The starting design was an 81-residue minibinder, modelled with one of its strands lying along a strand of its target, the alpha subunit of ribonucleotide reductase from Salinisphaera (possibly a single domain of it).

Target sequence: MNTSQSNTTPTLESFGDLLAMARAEPDPCRLLTVLVQAEIAYRRRSDGSEALVDEGLLQPVMARDWAVTDSLRLADIVAGADEVTHDWRFLMTAILPGARGRAPTSGECESHLERMATALAIGADLDAFVFFDREGVPARVTNASS

Starting binder: LRIVLRRVRRRDVTRYFFDFFDDDDDDEYLGTVLLFYPRGQNPRFRIDYIRRGNTVDVSLTFIDRDGRRRTIHVTLRVPPR

Modelled complex:
Amino acid sequence: MNTSQSNTTPTLESFGDLLAMARAEPDPCRLLTVLVQAEIAYRRRSDGSEALVDEGLLQPVMARDWAVTDSLRLADIVAGADEVTHDWRFLMTAILPGARGRAPTSGECESHLERMATALAIGADLDAFVFFDREGVPARVTNASS
Amino acid sequence: LRIVLRRVRRRDVTRYFFDFFDDDDDDEYLGTVLLFYPRGQNPRFRIDYIRRGNTVDVSLTFIDRDGRRRTIHVTLRVPPR
Repeated sequence: MNTSQSNTTPTLESFGDLLAMARAEPDPCRLLTVLVQAEIAYRRRSDGSEALVDEGLLQPVMARDWAVTDSLRLADIVAGADEVTHDWRFLMTAILPGARGRAPTSGECESHLERMATALAIGADLDAFVFFDREGVPARVTNASS
Repeated sequence: LRIVLRRVRRRDVTRYFFDFFDDDDDDEYLGTVLLFYPRGQNPRFRIDYIRRGNTVDVSLTFIDRDGRRRTIHVTLRVPPR
């Protein structure tokens, strides 16, 4: 859409960009996803539009890791997410790099998924993760302060 | 296929971890699924799978947190060496 990219500030503009970055890593990566439901996400605004509100309860519904292969597509992730529920709003994502030619271990993946879920539950350190909507467009997500 | 199921209880949520390993290849890690339930729910899980060459197709059936029966499908791949 009307997104500008500055030469001075590289940013992710799509989920495809995230995958491209992961595939460029020297060691095999895992993509970590947390399926996020917004329980009180919005209400119709006074001008009649519907929009995501400035605050809402964000709850994890399901999380998993994915081998980052050349064939992995957002459509695969969305199809899997829709099997879980159609009410999800965001994919909370992270790329976990491997080492020494090998992908991350089960313990590394579990630990990171647990950290992502905890960060979401307490509303801390969310800027360490990238959130995307169903179409792979980055979303800015904030939690209410305690 | 070896499946390790762990339940981890937190304040308001129970986390269910499913770790999948290829026991034909001495614990080759295939992937993880994590489900979240409100505390006090005690779901039961049915897991079926079919090995197809270098993939394992897993079907995980459960009653979701809203009381609906769900089956999700997870395709696990053995990484090449």

The binder's third strand paired backbone to backbone with the target's Val61, Ala63 and Asp65. On one side, its first two strands faced the helix bearing the target's Glu110 and Glu114. On the other, its sixth strand met the target's Glu83 and Val84. Every structure and binding outcome here was computed, not measured. Each trial was compared with the incumbent, the best design up to that point.

## Trial 1: His73

Introducing tyrosine in place of the binder's His73 sharply lowered its predicted affinity. The sixth-strand histidine had packed against and hydrogen-bonded to the target's Glu83. The variant could not be placed reliably, perhaps because the longer ring did not suit that pairing.

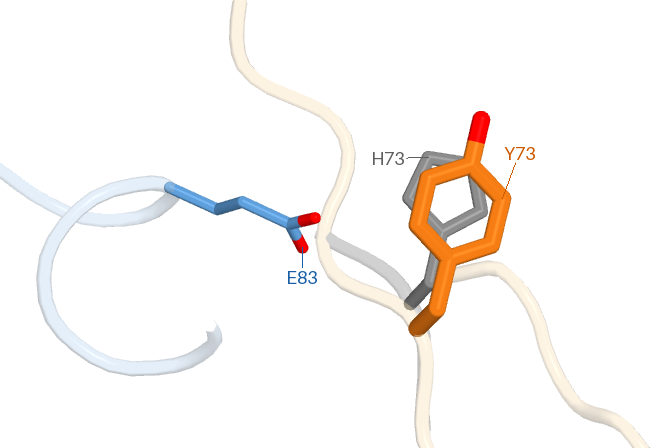
Tyrosine in place of His73 beside target Glu83, with the old side chain gray, the new one orange and target residues blue. These views use one predicted model apiece and draw its polar contacts as dashes; a bond that most other predictions lack is treated as absent in the text.

## Trial 2: Leu34

With isoleucine in place of the binder's Leu34, the modelled hold tightened, and this became the incumbent. The third-strand residue kept its backbone pairing and packing with the target's Ala63 and now also reached Leu113. That extra hydrophobic contact, along with isoleucine's liking for strands, probably helped.

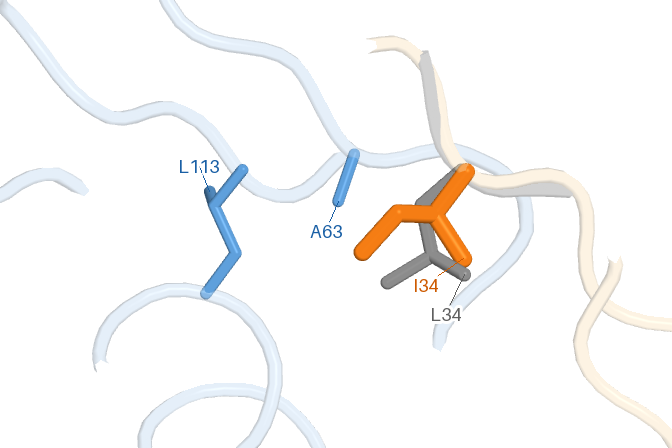
Isoleucine in place of Leu34, with target Ala63 and Leu113.

## Trial 3: Arg6 and Phe36

Against the incumbent, a binder with valine in place of both Arg6 and Phe36 lost heavily on predicted affinity. Arg6 had formed a salt bridge with the target's Glu110, while Phe36 had nestled against its Pro60, Val61, Met62, Ala63 and Ala117. No dependable pose emerged. Valine offers neither the charge nor the broad ring, and either loss could have mattered.

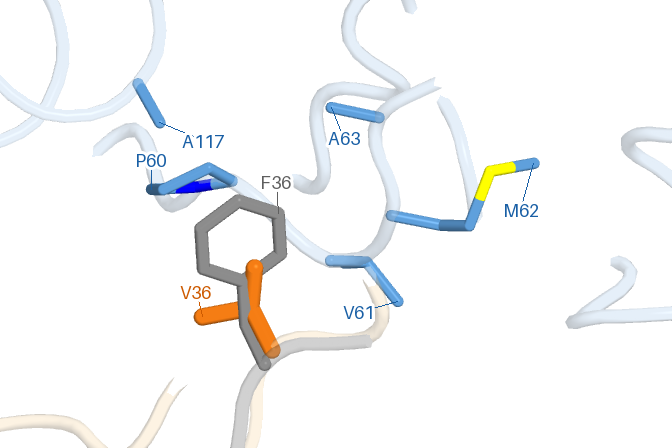
Valine in place of Phe36, with target Pro60 to Ala63 and Ala117.

## Trial 4: Val8

Putting leucine in place of the binder's Val8 left predicted affinity about level, so the incumbent stayed. Neither residue made lasting contact with the target from this first-strand position. Elsewhere, the binder's Arg15 lost its hydrogen bond to target Thr118 and Phe17 its packing on target Glu114, at little apparent cost.

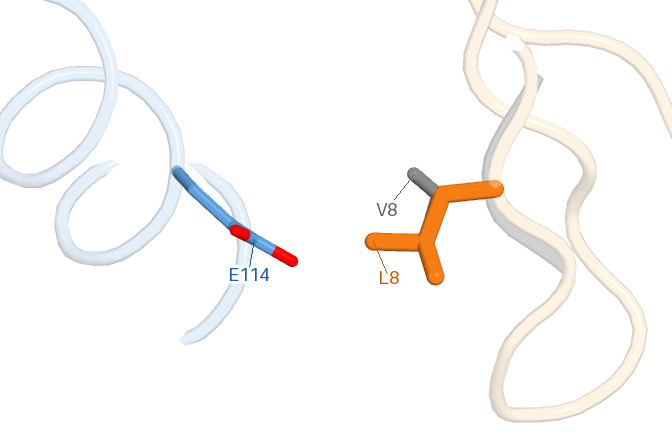
Leucine in place of Val8, with target Glu114.

## Trial 5: Arg70 and Leu76

The binder took methionine in place of Arg70 and isoleucine in place of Leu76, and its computed grip became far looser. Arg70 had only grazed the target's Glu83 and Val84, and Leu76 its Arg64. Such faint contacts do not explain why the variant had no convincing pose.

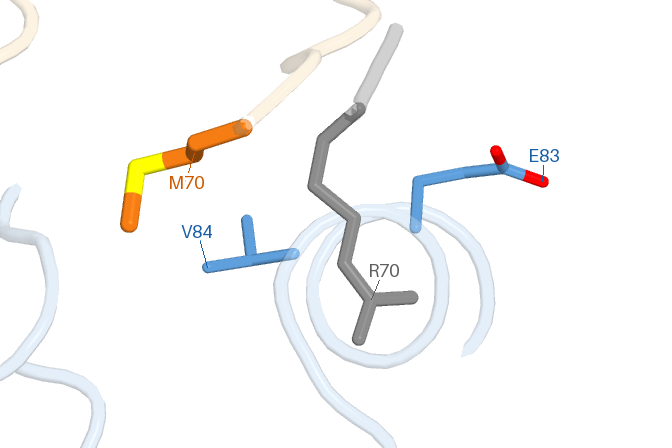
Methionine in place of Arg70, with target Glu83 and Val84.

## Trial 6: Phe17 and Ile72

A binder with tyrosine in place of Phe17 and leucine in place of Ile72 won on predicted affinity and became the incumbent. Tyr17 kept the ring's packing against the target's Glu110 and Glu114 and added a hydrogen bond to Glu114, while the binder's Arg15 lost its salt bridge there. Leu72 stayed on the target's Val84 but traded Glu83 for Gly80. Either swap could have supplied the gain.

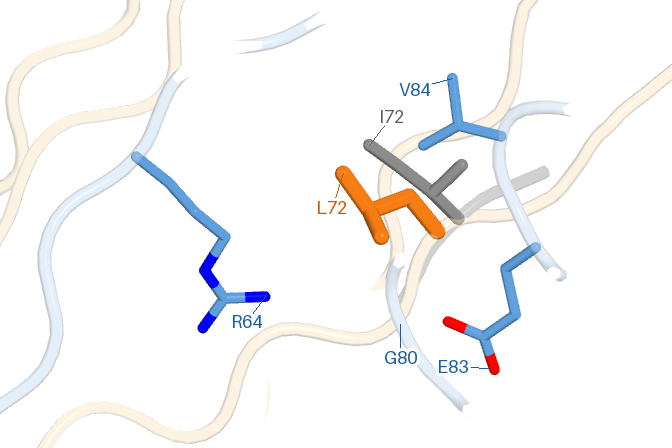
Leucine in place of Ile72, with target Arg64, Gly80, Glu83 and Val84.

## Trial 7: Ile34

Introducing valine in place of the binder's Ile34 lowered predicted affinity. Contacts with the target's Ala63 survived, but the shorter side chain missed Leu113, and the binder's Val33 came off target Met62. Valine also favors strands, so isoleucine's advantage here probably lay in reaching Leu113.

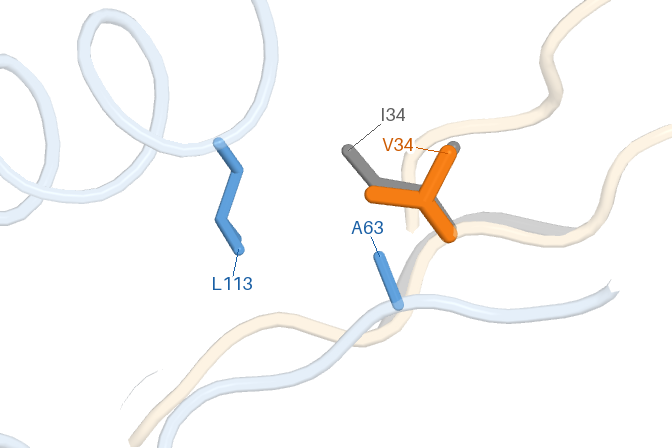
Valine in place of Ile34, with target Ala63 and Leu113.

## Trial 8: Tyr17 and Leu30

With histidine in place of the binder's Tyr17 and tyrosine in place of its Leu30, the modelled hold was much looser. His17 still lay against the target's Glu110 and Glu114, but its hydrogen bond went to Glu110 instead of Glu114. Position 30 kept its backbone hydrogen bond to target Arg30. These modest shifts hardly account for so large a drop.

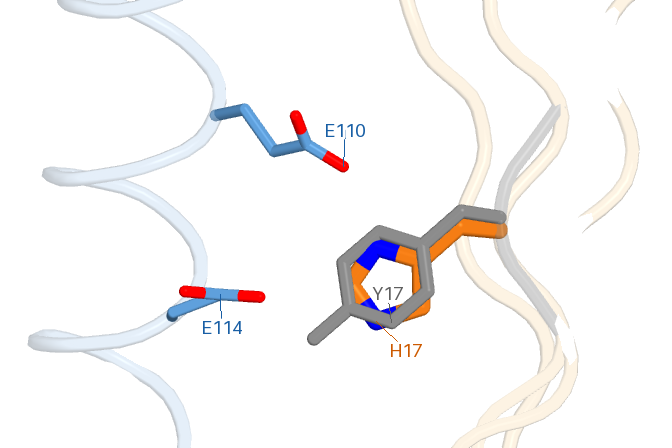
Histidine in place of Tyr17, with target Glu110 and Glu114.

## Trial 9: Leu35 and Phe36

A binder with valine in place of Leu35 and tryptophan in place of Phe36 fell far behind on predicted affinity. Leu35 had rested on the target's Met62, next to Phe36's hydrophobic patch, and the variant found no reliable position. Tryptophan may have been too bulky, or valine too short.

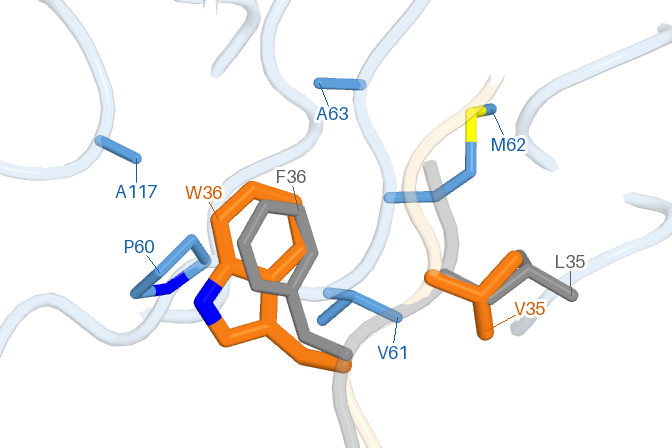
Tryptophan in place of Phe36 and valine in place of Leu35, with target Pro60 to Ala63 and Ala117.

## Trial 10: Arg15 and Arg70

Putting asparagine in place of both Arg15 and Arg70 reduced the binder's predicted affinity. Position 15 lost its light touch on the target's Glu114, Ala117 and Thr118. Position 70, which had skimmed the target from Asp82 to His86, gained a hydrogen bond to Val84's backbone. Removing positive charge near acidic surfaces may have outweighed that bond.

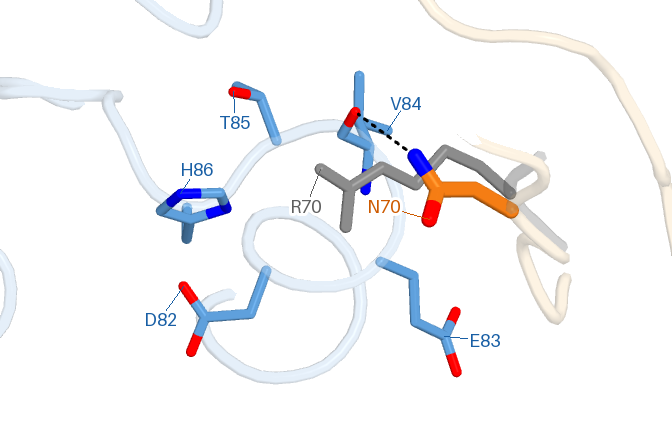
Asparagine in place of Arg70, with target Asp82 to His86.

## Trial 11: Leu72

Valine in place of the binder's Leu72 loosened the computed grip. Like the original isoleucine, it packed on the target's Glu83 and Val84 and missed Gly80. Leucine branches farther from the backbone, which may let it settle against the helix where glycine leaves room.

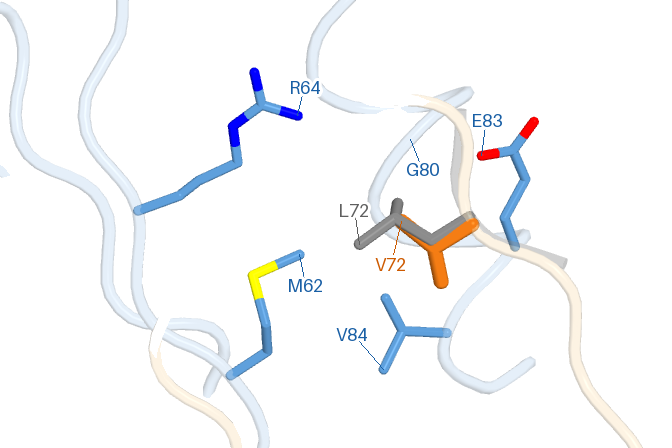
Valine in place of Leu72, with target Met62, Arg64, Gly80, Glu83 and Val84.

## Trial 12: Tyr17

Against the incumbent, a binder with lysine in place of Tyr17 lost on predicted affinity. Lysine kept the packing and formed salt bridges with the target's Glu110 and Glu114, while the binder's Val33 slipped off target Met62. Exposed salt bridges compete with water, and a flexible chain may have been a poor exchange for a rigid, hydrogen-bonding ring.

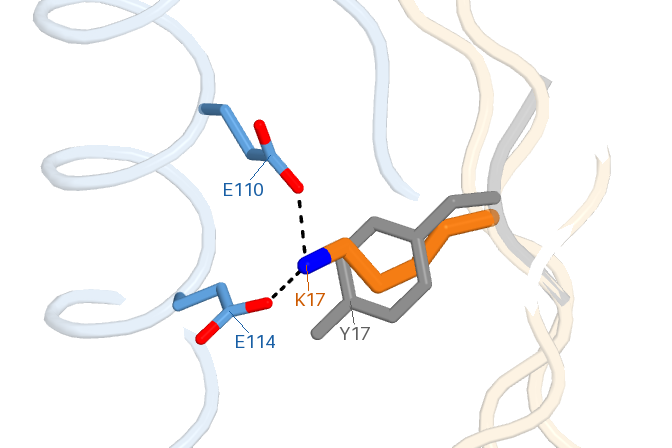
Lysine in place of Tyr17, with target Glu110 and Glu114.

## Trial 13: Phe36 and Phe62

Introducing glutamate in place of the binder's Phe36 and lysine in place of its Phe62 cut predicted affinity steeply, leaving no trustworthy pose. Phe62, on the fifth strand, had only brushed the target's Val84. Putting a charge into Phe36's hydrophobic patch was a plausible cause, though Lys62 could also have disturbed the binder's fold.

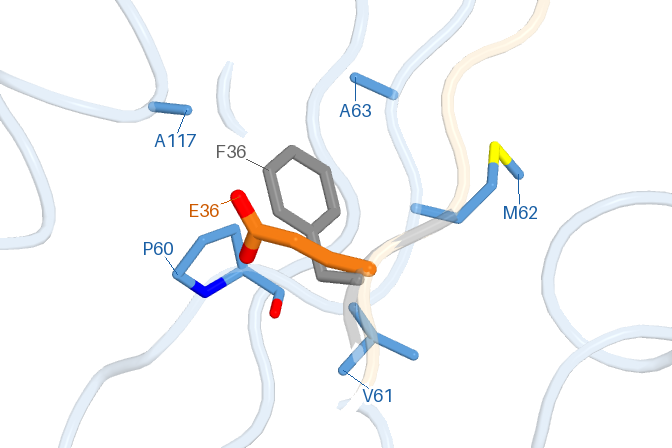
Glutamate in place of Phe36, laid onto the earlier design's pose, with target Pro60 to Ala63 and Ala117.

## Trial 14: Asp19 and Phe36

With phenylalanine in place of the binder's Asp19 and serine in place of its Phe36, the modelled hold was far weaker. Asp19 had sat near the like charge of the target's Glu110, but any relief from removing it was hidden, as the placement became uncertain. Small, polar serine would probably leave Phe36's patch uncovered.

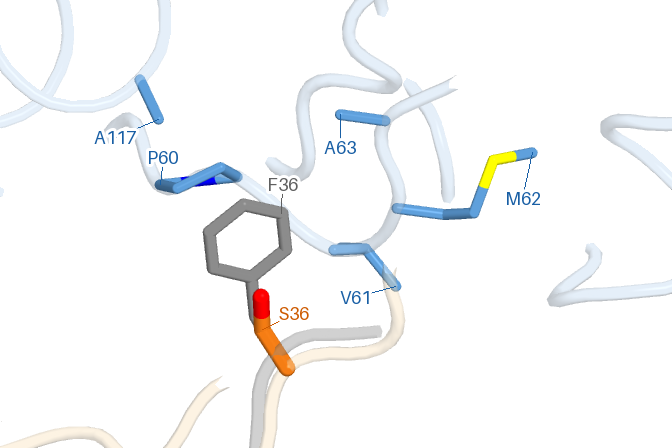
Serine in place of Phe36, laid onto the earlier design's pose, with target Pro60 to Ala63 and Ala117.

## Trial 15: Arg6 and Tyr29

A binder with asparagine in place of Arg6 and glutamine in place of Tyr29 roughly tied on predicted affinity, and the incumbent stayed. The salt bridge to the target's Glu110 vanished. Loop position 29 lost its hydrogen bond to target Asp65 and its packing on Thr105 and Cys109, keeping only Ser106, which the binder's Phe21 stopped touching. These contacts seemed dispensable, making Phe36 the likelier source of the drop in trial 3.

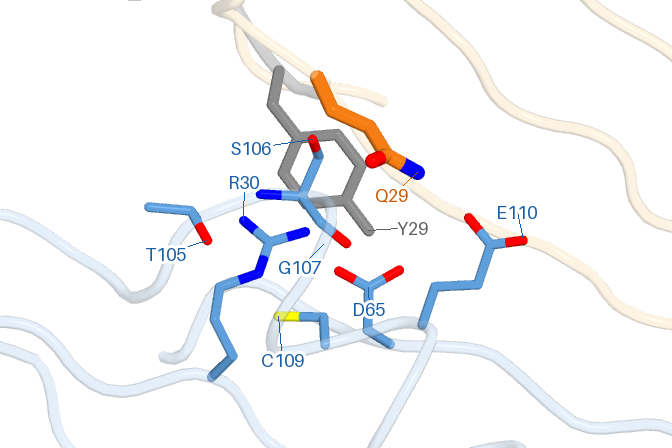
Glutamine in place of Tyr29, with target residues including Asp65, Thr105, Ser106 and Cys109.

## Trial 16: Gly31 and Val33

Putting asparagine in place of both Gly31 and Val33 greatly reduced the binder's predicted affinity, and no credible pose remained. Gly31 had lain lightly against the target's Arg30 and Asp65, and Val33 had packed on its Met62. Asparagine is a poor strand former and may have crowded or distorted the backbone pairing.

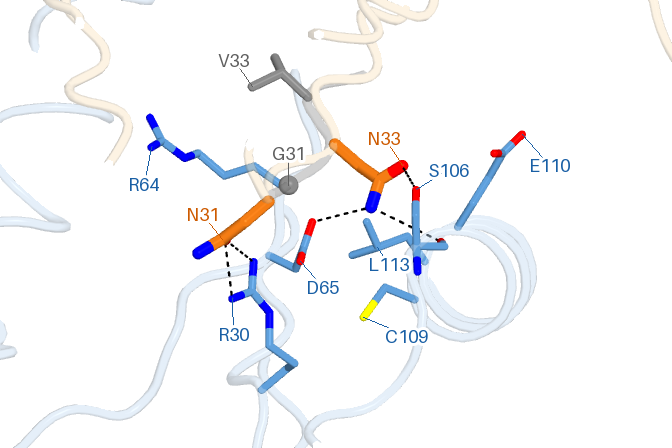
Asparagine in place of Gly31 and Val33, with target residues including Arg30, Arg64, Asp65 and Leu113.

## Trial 17: Arg15 and Asp19

With tryptophan in place of the binder's Arg15 and isoleucine in place of its Asp19, the computed grip tightened, giving a new incumbent. Trp15 packed on the target's Glu114 and Ala117, which arginine had only grazed. Ile19 replaced a repulsive charge with packing on target Glu110, though the binder's Tyr17 lost that contact. The binder's Arg10 also gained a salt bridge to target Glu114, and Tyr29 packed on target Asp65. Fuller coverage and less repulsion could both have helped.

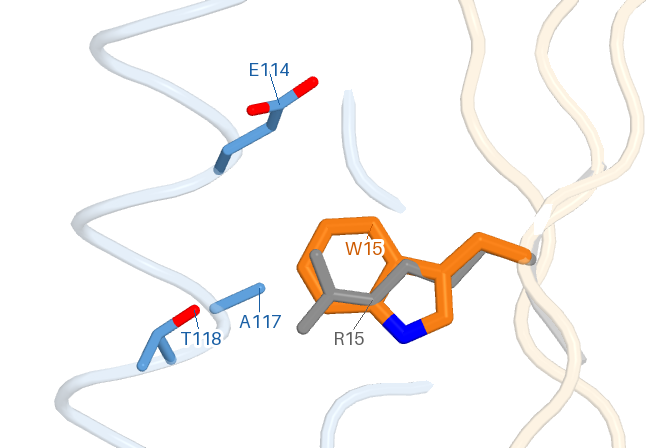
Tryptophan in place of Arg15, with target Glu114, Ala117 and Thr118.

## Trial 18: Asp64 and Val74

Against the incumbent, a binder with threonine in place of Asp64 and glutamine in place of Val74 lost by a wide margin on predicted affinity. Position 64 still just brushed the target's Val84. Gln74 kept valine's packing on target Arg64 and added a hydrogen bond, and the binder's Asp66 no longer sat near the like charge of target Asp87. These seemingly favorable changes leave the loss unexplained.

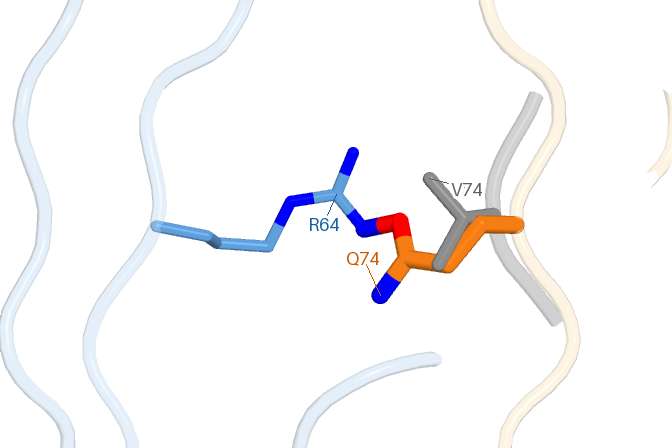
Glutamine in place of Val74, with target Arg64.

## Trial 19: Arg70

Introducing tyrosine in place of the binder's Arg70 sharply lowered predicted affinity. The ring only skimmed the target's Glu83 and Val84, missing Asp82 and His86. Elsewhere, the binder's Phe62 came off target Val84, Asp66 left target Asp87, and Arg6 took over Arg10's salt bridge to target Glu114. Despite its faint contacts, arginine may have supplied useful charge near this acidic stretch, consistent with the methionine and asparagine variants.

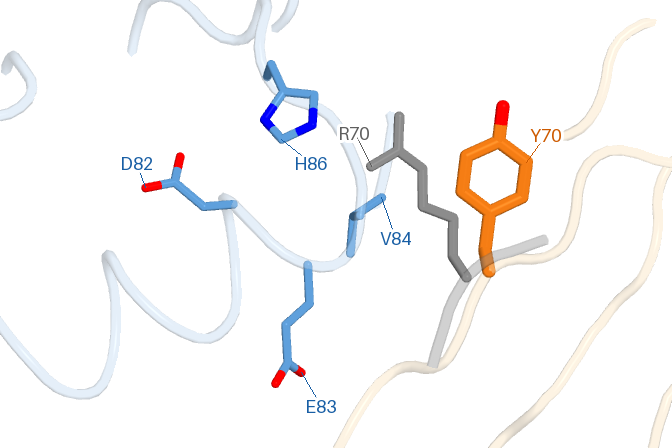
Tyrosine in place of Arg70, with target Asp82, Glu83, Val84 and His86.

## What this target wants

The best design came from trial 17 and carried Trp15, Tyr17, Ile19, Ile34 and Leu72. Its interface was modelled with confidence, and its predicted binding was far better than the starting design's.

Final binder: LRIVLRRVRRRDVTWYYFIFFDDDDDDEYLGTVILFYPRGQNPRFRIDYIRRGNTVDVSLTFIDRDGRRRTLHVTLRVPPR

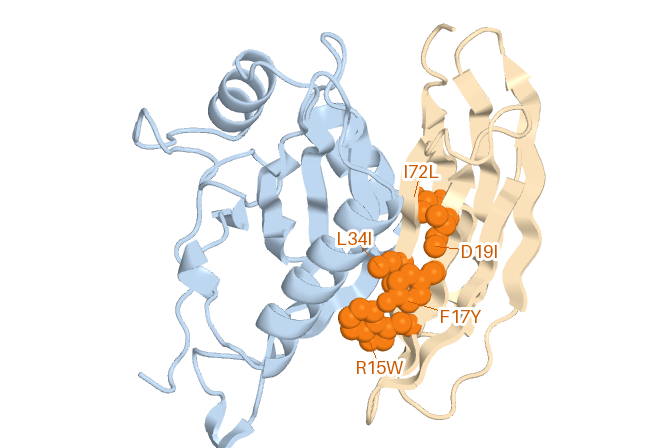
The final complex, with the target pale blue, the binder pale orange and side chains that differ from the start as orange spheres.

The predictions favor an intact third strand paired with the target's Val61 to Asp65, with binder Ile34 reaching target Leu113 and Phe36 covering the hydrophobic patch. Every variant lacking Phe36 lost its pose, although each carried a second swap. Binder Gly31, Val33 and Leu35 look safest left alone, on similarly paired evidence.

Along the target's Glu110 and Glu114 helix, the predictions favor broad, uncharged side chains on the binder's second strand: tyrosine at 17, and tryptophan at 15 together with isoleucine at 19. Around the target's Gly80 to Val84, they favor binder Arg70, Leu72 and His73. Binder positions 6, 8 and 29 appear more forgiving.

They argue against shortening binder Ile34 or Leu72, putting tyrosine at 70 or 73, and trading Tyr17 for lysine. Even on this acidic surface, an added salt bridge or hydrogen bond did not guarantee stronger predicted binding.